Tuning a minibinder against prefoldin subunit 6

The target is prefoldin subunit 6 from bdelloid rotifers, part of a chaperone complex that helps new proteins fold. The site combines a short stretch of strand and loop with the faces of two neighboring helices. All structures here are computed, and every statement about binding is a prediction rather than a measurement.

The target sequence is: MAPDLNKKLEDEVEKYRLTQNEMKKFVTQQQQLFITKTENDFVKQEFENLDSDSVIYKLVGPVLVKQELGEGKETVEKRLVYCEGELKRLAALMKDTEKKLEIHREVIAKIQQQIAANK

The 71-residue starting binder is: EETEAEEALREFLEFLQSNPGDWDIYIIEPPDDNGPKFKLVFSPTANADPDDRAKVRSLARRFLKALKAAQ

Computed backbone of the complex, before any changes:
Amino acid sequence: MAPDLNKKLEDEVEKYRLTQNEMKKFVTQQQQLFITKTENDFVKQEFENLDSDSVIYKLVGPVLVKQELGEGKETVEKRLVYCEGELKRLAALMKDTEKKLEIHREVIAKIQQQIAANK
Amino acid sequence: EETEAEEALREFLEFLQSNPGDWDIYIIEPPDDNGPKFKLVFSPTANADPDDRAKVRSLARRFLKALKAAQ
Repeated sequence: MAPDLNKKLEDEVEKYRLTQNEMKKFVTQQQQLFITKTENDFVKQEFENLDSDSVIYKLVGPVLVKQELGEGKETVEKRLVYCEGELKRLAALMKDTEKKLEIHREVIAKIQQQIAANK
Repeated sequence: EETEAEEALREFLEFLQSNPGDWDIYIIEPPDDNGPKFKLVFSPTANADPDDRAKVRSLARRFLKALKAAQ
């Protein structure tokens, strides 16, 4: 009887730990995407501050290549749209993972109460 | 004999070759005459490793500083 409750507790604690690790991975991905978005927001601002006929250079391997400002702006905008979409998707996944963590905590607390009642 | 600017460029390019397509590096001339003549602008992709951010910025700033000193 007591060994069965202890095993159930150990199993649920392991599920909780695995879910915590999943949340940590999502948090790391969110931080990475937010940094990438922030850096590209700065690039967008810098390009918007340039005159419309300005020339920019892109480093391609060891060579500086002249690039049209409009092409640079389009690349950065596509990156921002991608980052924004991924941040929205991660926010939804993190909400779902937070619900799983709450459920695991409730089950653990219930098992701990059952163990204490059998003493 | 390799100058400090040439060394900084080589190190920067070697890093970019190890991480192709993760970072776009632009050189622009800001319109503000009171600011720098050249400015490095860094556009990472979503695949860029965030741990490389500080290294990329440091290498690129070393390169630009060495380039300015060679003028």

The binder's first strand pairs with the target backbone at Y57 and L59, and its first helix covers target L59 and P62. Its second strand crosses target N40, V43 and E46, while its second helix offers two arginines to target E39. Each step changes the parent sequence, meaning the best design so far, and is compared with it.

1. I25M+F42S gives a much poorer predicted binder. Binder I25 had paired its backbone with target L59 and packed against it, while binder F42 only grazed the target. The variant cannot be placed with confidence, so there are no new contacts to read. A flexible methionine may brace the strand less well, or a small serine may weaken the binder's fold. The parent sequence stays.

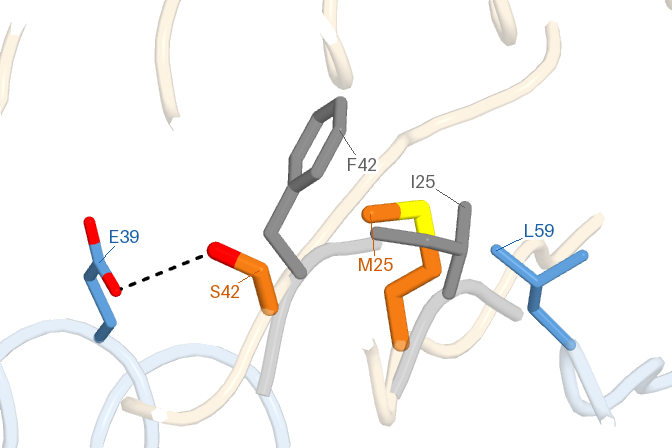
I25M and F42S near target E39 and L59, with old side chains in gray, new ones in orange and target residues in blue. Only one of the repeated predictions is pictured each time, with dashes for its possible hydrogen bonds; the description keeps to bonds found in a majority of the models.

2. With E29L+P31K+K39H, the design is a poorer predicted binder, and the changes are dropped. Binder L29 gains a backbone hydrogen bond to target V55 and rests on Y57, and binder K31 forms a salt bridge with target D53. However, binder H39 loses the lysine's salt bridge to target E46, and contacts with target I56 and Y82 disappear elsewhere. A mostly neutral histidine may suit that glutamate less well, though no single change can be blamed.

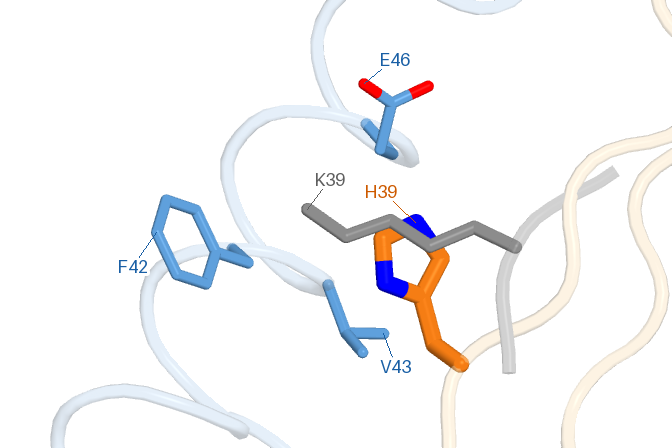
K39H beside target F42, V43 and E46, with the old binder laid onto the new pose.

3. Y26F is a comparable predicted binder, so tyrosine stays. Either ring packs against target F47, I56 and K58, which suggests that the hydroxyl adds little.

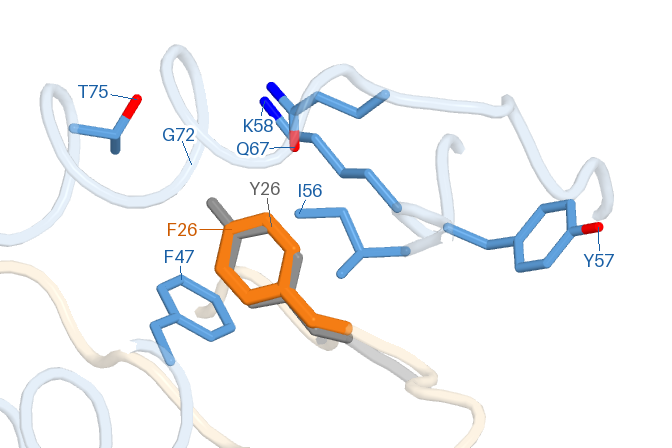
Y26F among target F47, I56, Y57, K58, Q67, G72 and T75.

4. V41L+Q71L makes a better predicted binder and becomes the parent sequence. Binder V41 touched target V43 and E46, and the longer leucine also reaches target F42 and F47. Binder position 71 has no lasting target contact before or after. Fuller coverage of this largely hydrophobic helix face is the likely explanation, although V41L is not tested alone.

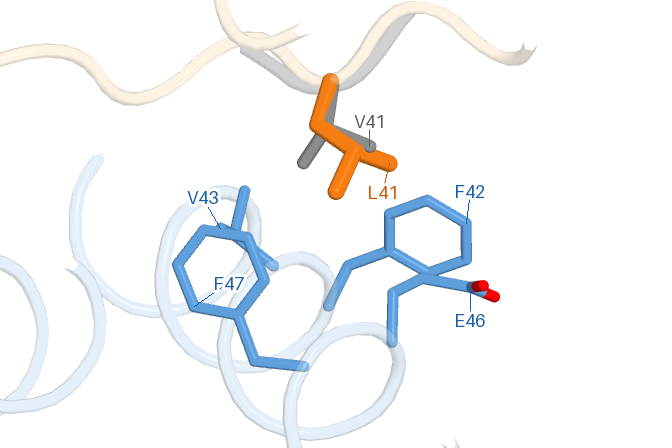
V41L against target F42, V43, E46 and F47.

5. L13V+I27L+T45S is also a better predicted binder, and all three changes carry forward. Their own contacts stay the same: binder residue 13 sits on target P62, residue 27 pairs with target Y57 and packs on L64, and residue 45 brushes target T36 and R79. The new feature is a hydrogen bond from the backbone of binder G21 to target R79. The binder may settle more comfortably, but the credit belongs to the group.

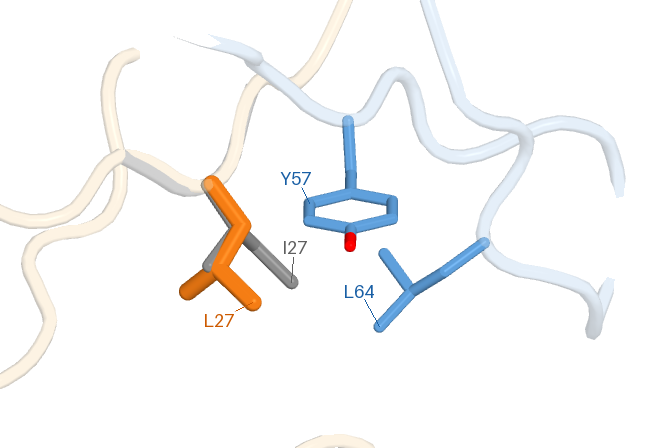
I27L beside target Y57 and L64.

6. K39L+S43T yields a much poorer predicted binder and is set aside. Binder L39 still touches target E46 but cannot form a salt bridge. Binder T43 keeps the serine's hydrogen bonds to target R79 and adds packing on V43, yet loses the bond to N40. The bond from binder G21 to target R79 also goes. Extra hydrophobic contact apparently fails to repay the lost polar interactions.

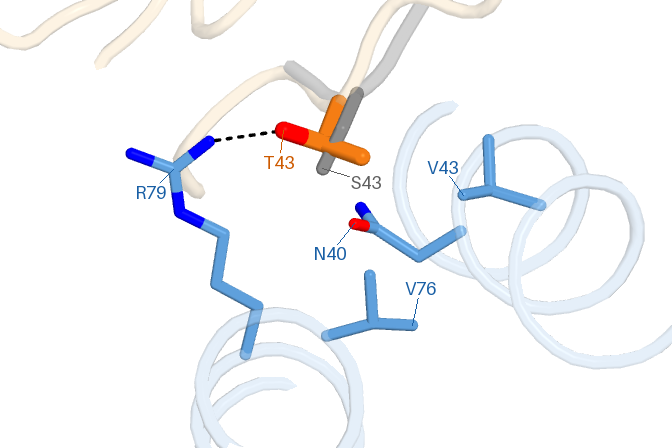
S43T among target N40, V43, V76 and R79.

7. Y26W+L41R+F63W comes out as a similar predicted binder, leaving the parent sequence in place. Binder W26 keeps the tyrosine's partners and extends to target Q67, G72 and T75. Binder R41 trades packing on target F42, V43 and F47 for a salt bridge with E46, and binder residue 63 shifts from target L59 to L64. Binder S43 also loses its side-chain bond to target R79. Gains and losses may cancel.

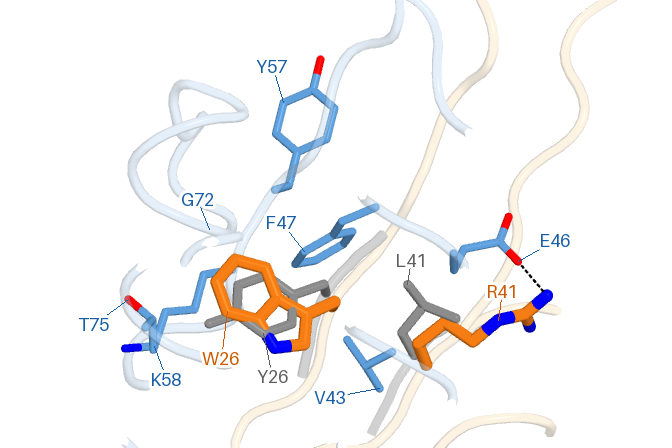
Y26W and L41R with target V43, E46, F47, Y57, K58, G72 and T75.

8. W23F alone produces a poorer predicted binder, so tryptophan is retained. Both rings make only glancing contact with target R79. Farther away, binder R53 gains a hydrogen bond to target T36 and loses packing on E39. These contacts do not clearly explain the result; the larger ring may help support the binder's own structure.

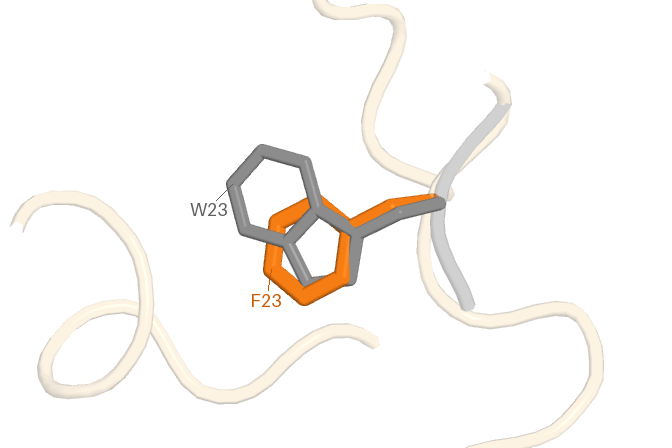
A close-up of W23F, with no target residue near enough to be drawn.

9. E29V is an equivalent predicted binder and is not adopted. The glutamate merely skimmed target L50, whereas the valine bonds to the backbone of target V55 and packs on Y57, as leucine did in step 2. A few other contacts appear, while binder K39 loses packing on target E46. Extending the strand pairing brings no evident net benefit.

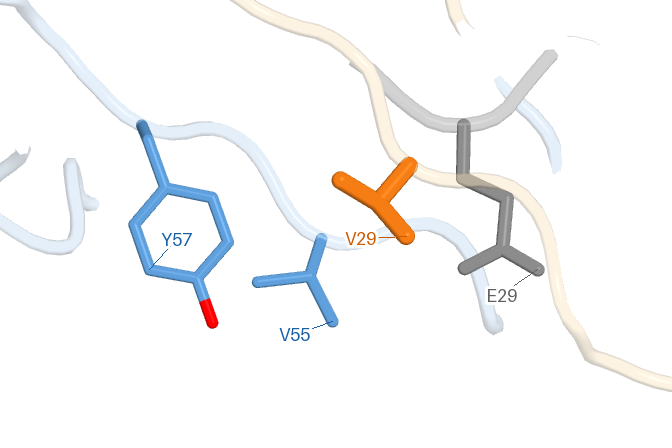
E29V beside target V55 and Y57.

10. F12Y+E29D leaves the design a poorer predicted binder, and neither change is kept. Binder Y12 sits on target L59 just as phenylalanine did, and binder D29 still only skims target L50. Binder K39 loses packing on target E46, but that also happened without penalty in step 9. A hydroxyl in hydrophobic surroundings could be costly, though the contacts leave the cause open.

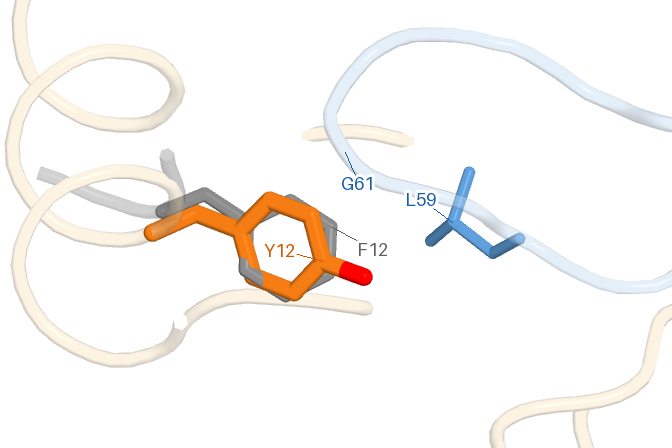
F12Y near target L59 and G61.

11. F42I gives a better predicted binder and joins the parent sequence. Neither side chain does more than graze target E39 and V43, so the effect is probably indirect. Binder V13, I28 and R53 gain packing on target G61, F47 and I35 respectively, while binder F63 leaves target L59. Isoleucine favors strands and remains hydrophobic, unlike the serine of step 1, so it may improve how the binder presents its surface.

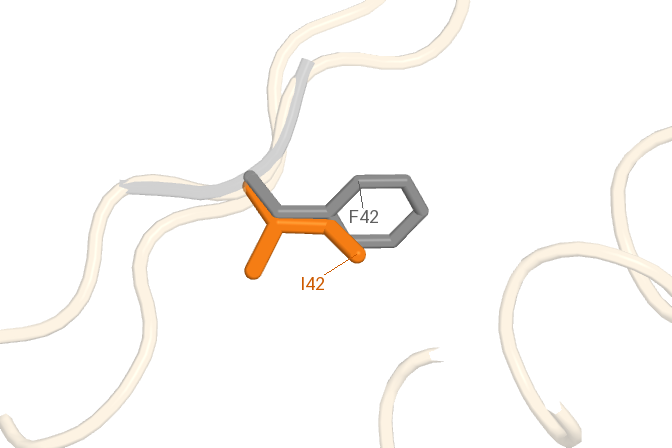
A close-up of F42I, with no target residue near enough to be drawn.

12. D22L+E29V+N47E is neither a better nor a poorer predicted binder, so the parent sequence stands. Binder V29 again engages target V55 and Y57, and binder P31 reaches target D53 and S54, but binder I28 loses target F47 and I56. Binder L22 and E47 only brush target R79 and Y82. Contact seems to be redistributed along the strand without being improved.

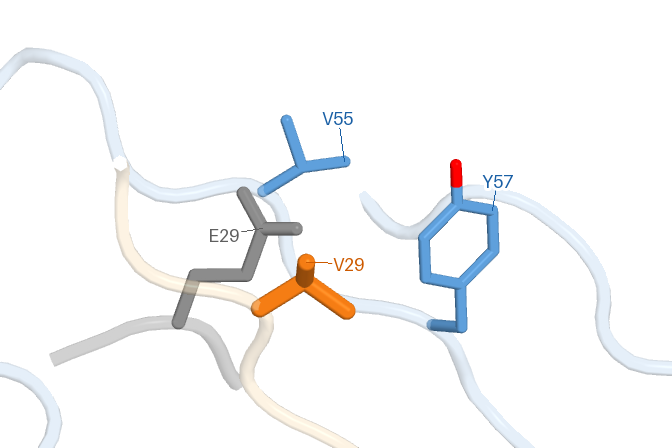
E29V next to target V55 and Y57.

13. L16F+D24N+L41F results in a much poorer predicted binder and is discarded. Binder F16 loses the leucine's hold on target L59. Binder N24 still lies against target K58 and R79, but without a charge it forfeits both salt bridges. Binder F41 touches target F42 and E46 while giving up V43 and F47. Three parts of the interface suffer together, and any of them could account for the drop.

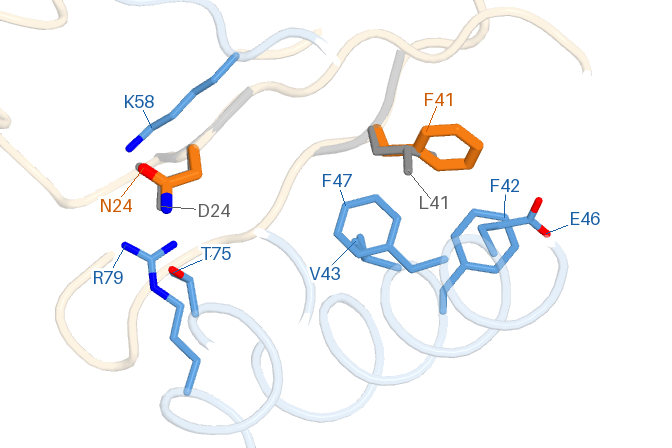
L41F and D24N with target F42, V43, E46, F47, K58, T75 and R79.

14. Q17N+D24E+S43Q is a poorer predicted binder and is not carried forward. Binder E24 keeps the salt bridge to target K58, but loses the one to R79 and its packing on both. Binder Q43 still bonds to target N40 and adds packing on V43, V76 and R79, yet its side chain no longer bonds to R79. Binder N17 loses a faint touch on target G61. The shorter aspartate and serine may simply fit around that arginine better.

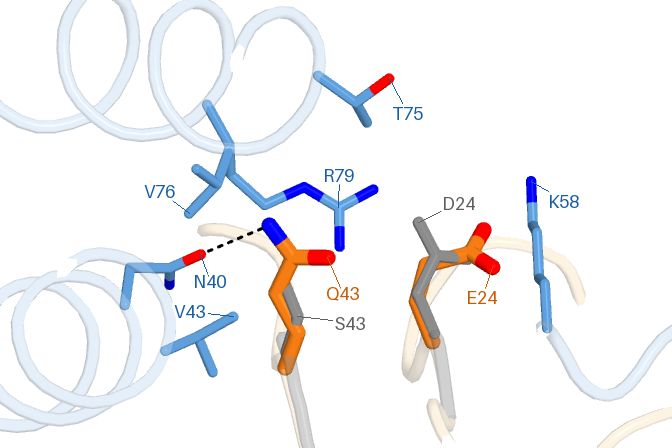
S43Q and D24E with target N40, V43, K58, T75, V76 and R79.

15. With E4P+Y26F, the design is a comparable predicted binder, and the parent sequence is unchanged. Binder position 4 stays clear of the target, while F26 retains the tyrosine's contacts with target F47, I56 and K58. A new contact between binder L67 and target L64 makes no apparent difference.

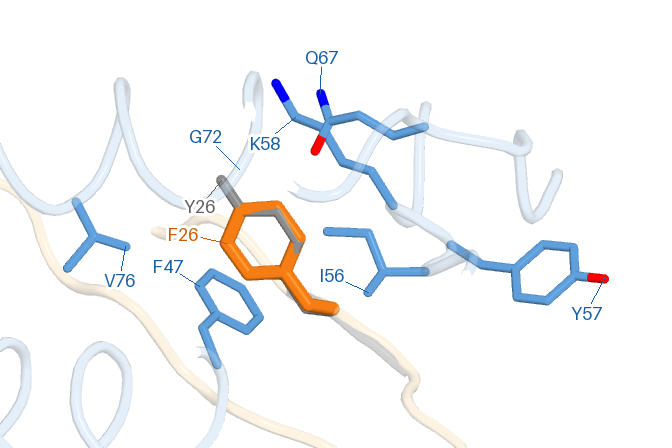
Y26F among target F47, I56, Y57, K58, Q67, G72 and V76.

16. Y26F by itself is again a similar predicted binder, and tyrosine remains. The ring keeps target F47 and K58 but loses I56, and binder D24 loses packing on target K58. As before, the hydroxyl seems dispensable, with nothing gained by removing it.

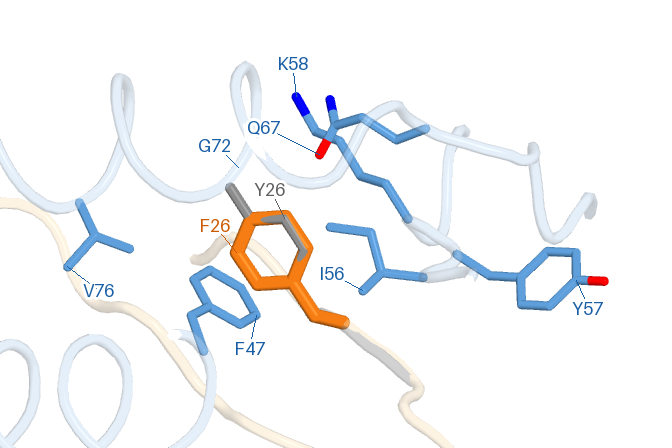
Y26F with target F47, I56, Y57, K58, Q67, G72 and V76.

The best design is the one from step 11, carrying L13V+I27L+V41L+F42I+T45S+Q71L. It is a much better predicted binder than the start, and its interface is modelled with confidence.

Its sequence is: EETEAEEALREFVEFLQSNPGDWDIYLIEPPDDNGPKFKLLISPSANADPDDRAKVRSLARRFLKALKAAL

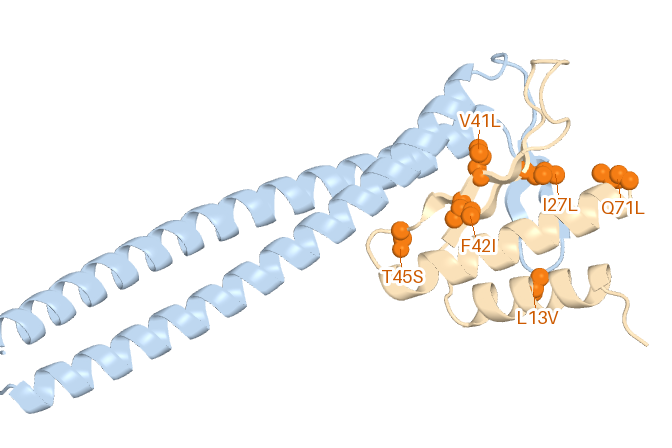
The final complex, with the target in pale blue, the binder in pale orange and side chains that differ from the start as orange spheres.

For this target, the predictions favor a paired strand surrounded by well-fitted hydrophobic side chains. Binder I25 and L27 bond to the backbone of target L59 and Y57, while binder F12, V13 and L16 cover the patch around target L59 and P62. An aromatic ring at binder 26, isoleucine at 28 and leucine at 41 gather around target F47. Just off the interface, tryptophan at binder 23 and isoleucine at 42 are each preferred to phenylalanine.

The favored polar pattern puts aspartate at binder 24 against target K58 and R79, serine at binder 43 between target N40 and R79, and lysine at binder 39 opposite target E46. Binder R53 and R57 pair with target E39, though neither is varied here.

The predictions argue against removing the charge at binder 24 or 39, enlarging residues 24 or 43, or placing phenylalanine at 16 or 41, with the caution that each of these comes bundled with other changes. Simply adding contact, as valine does at binder 29, is not enough to make a better predicted binder.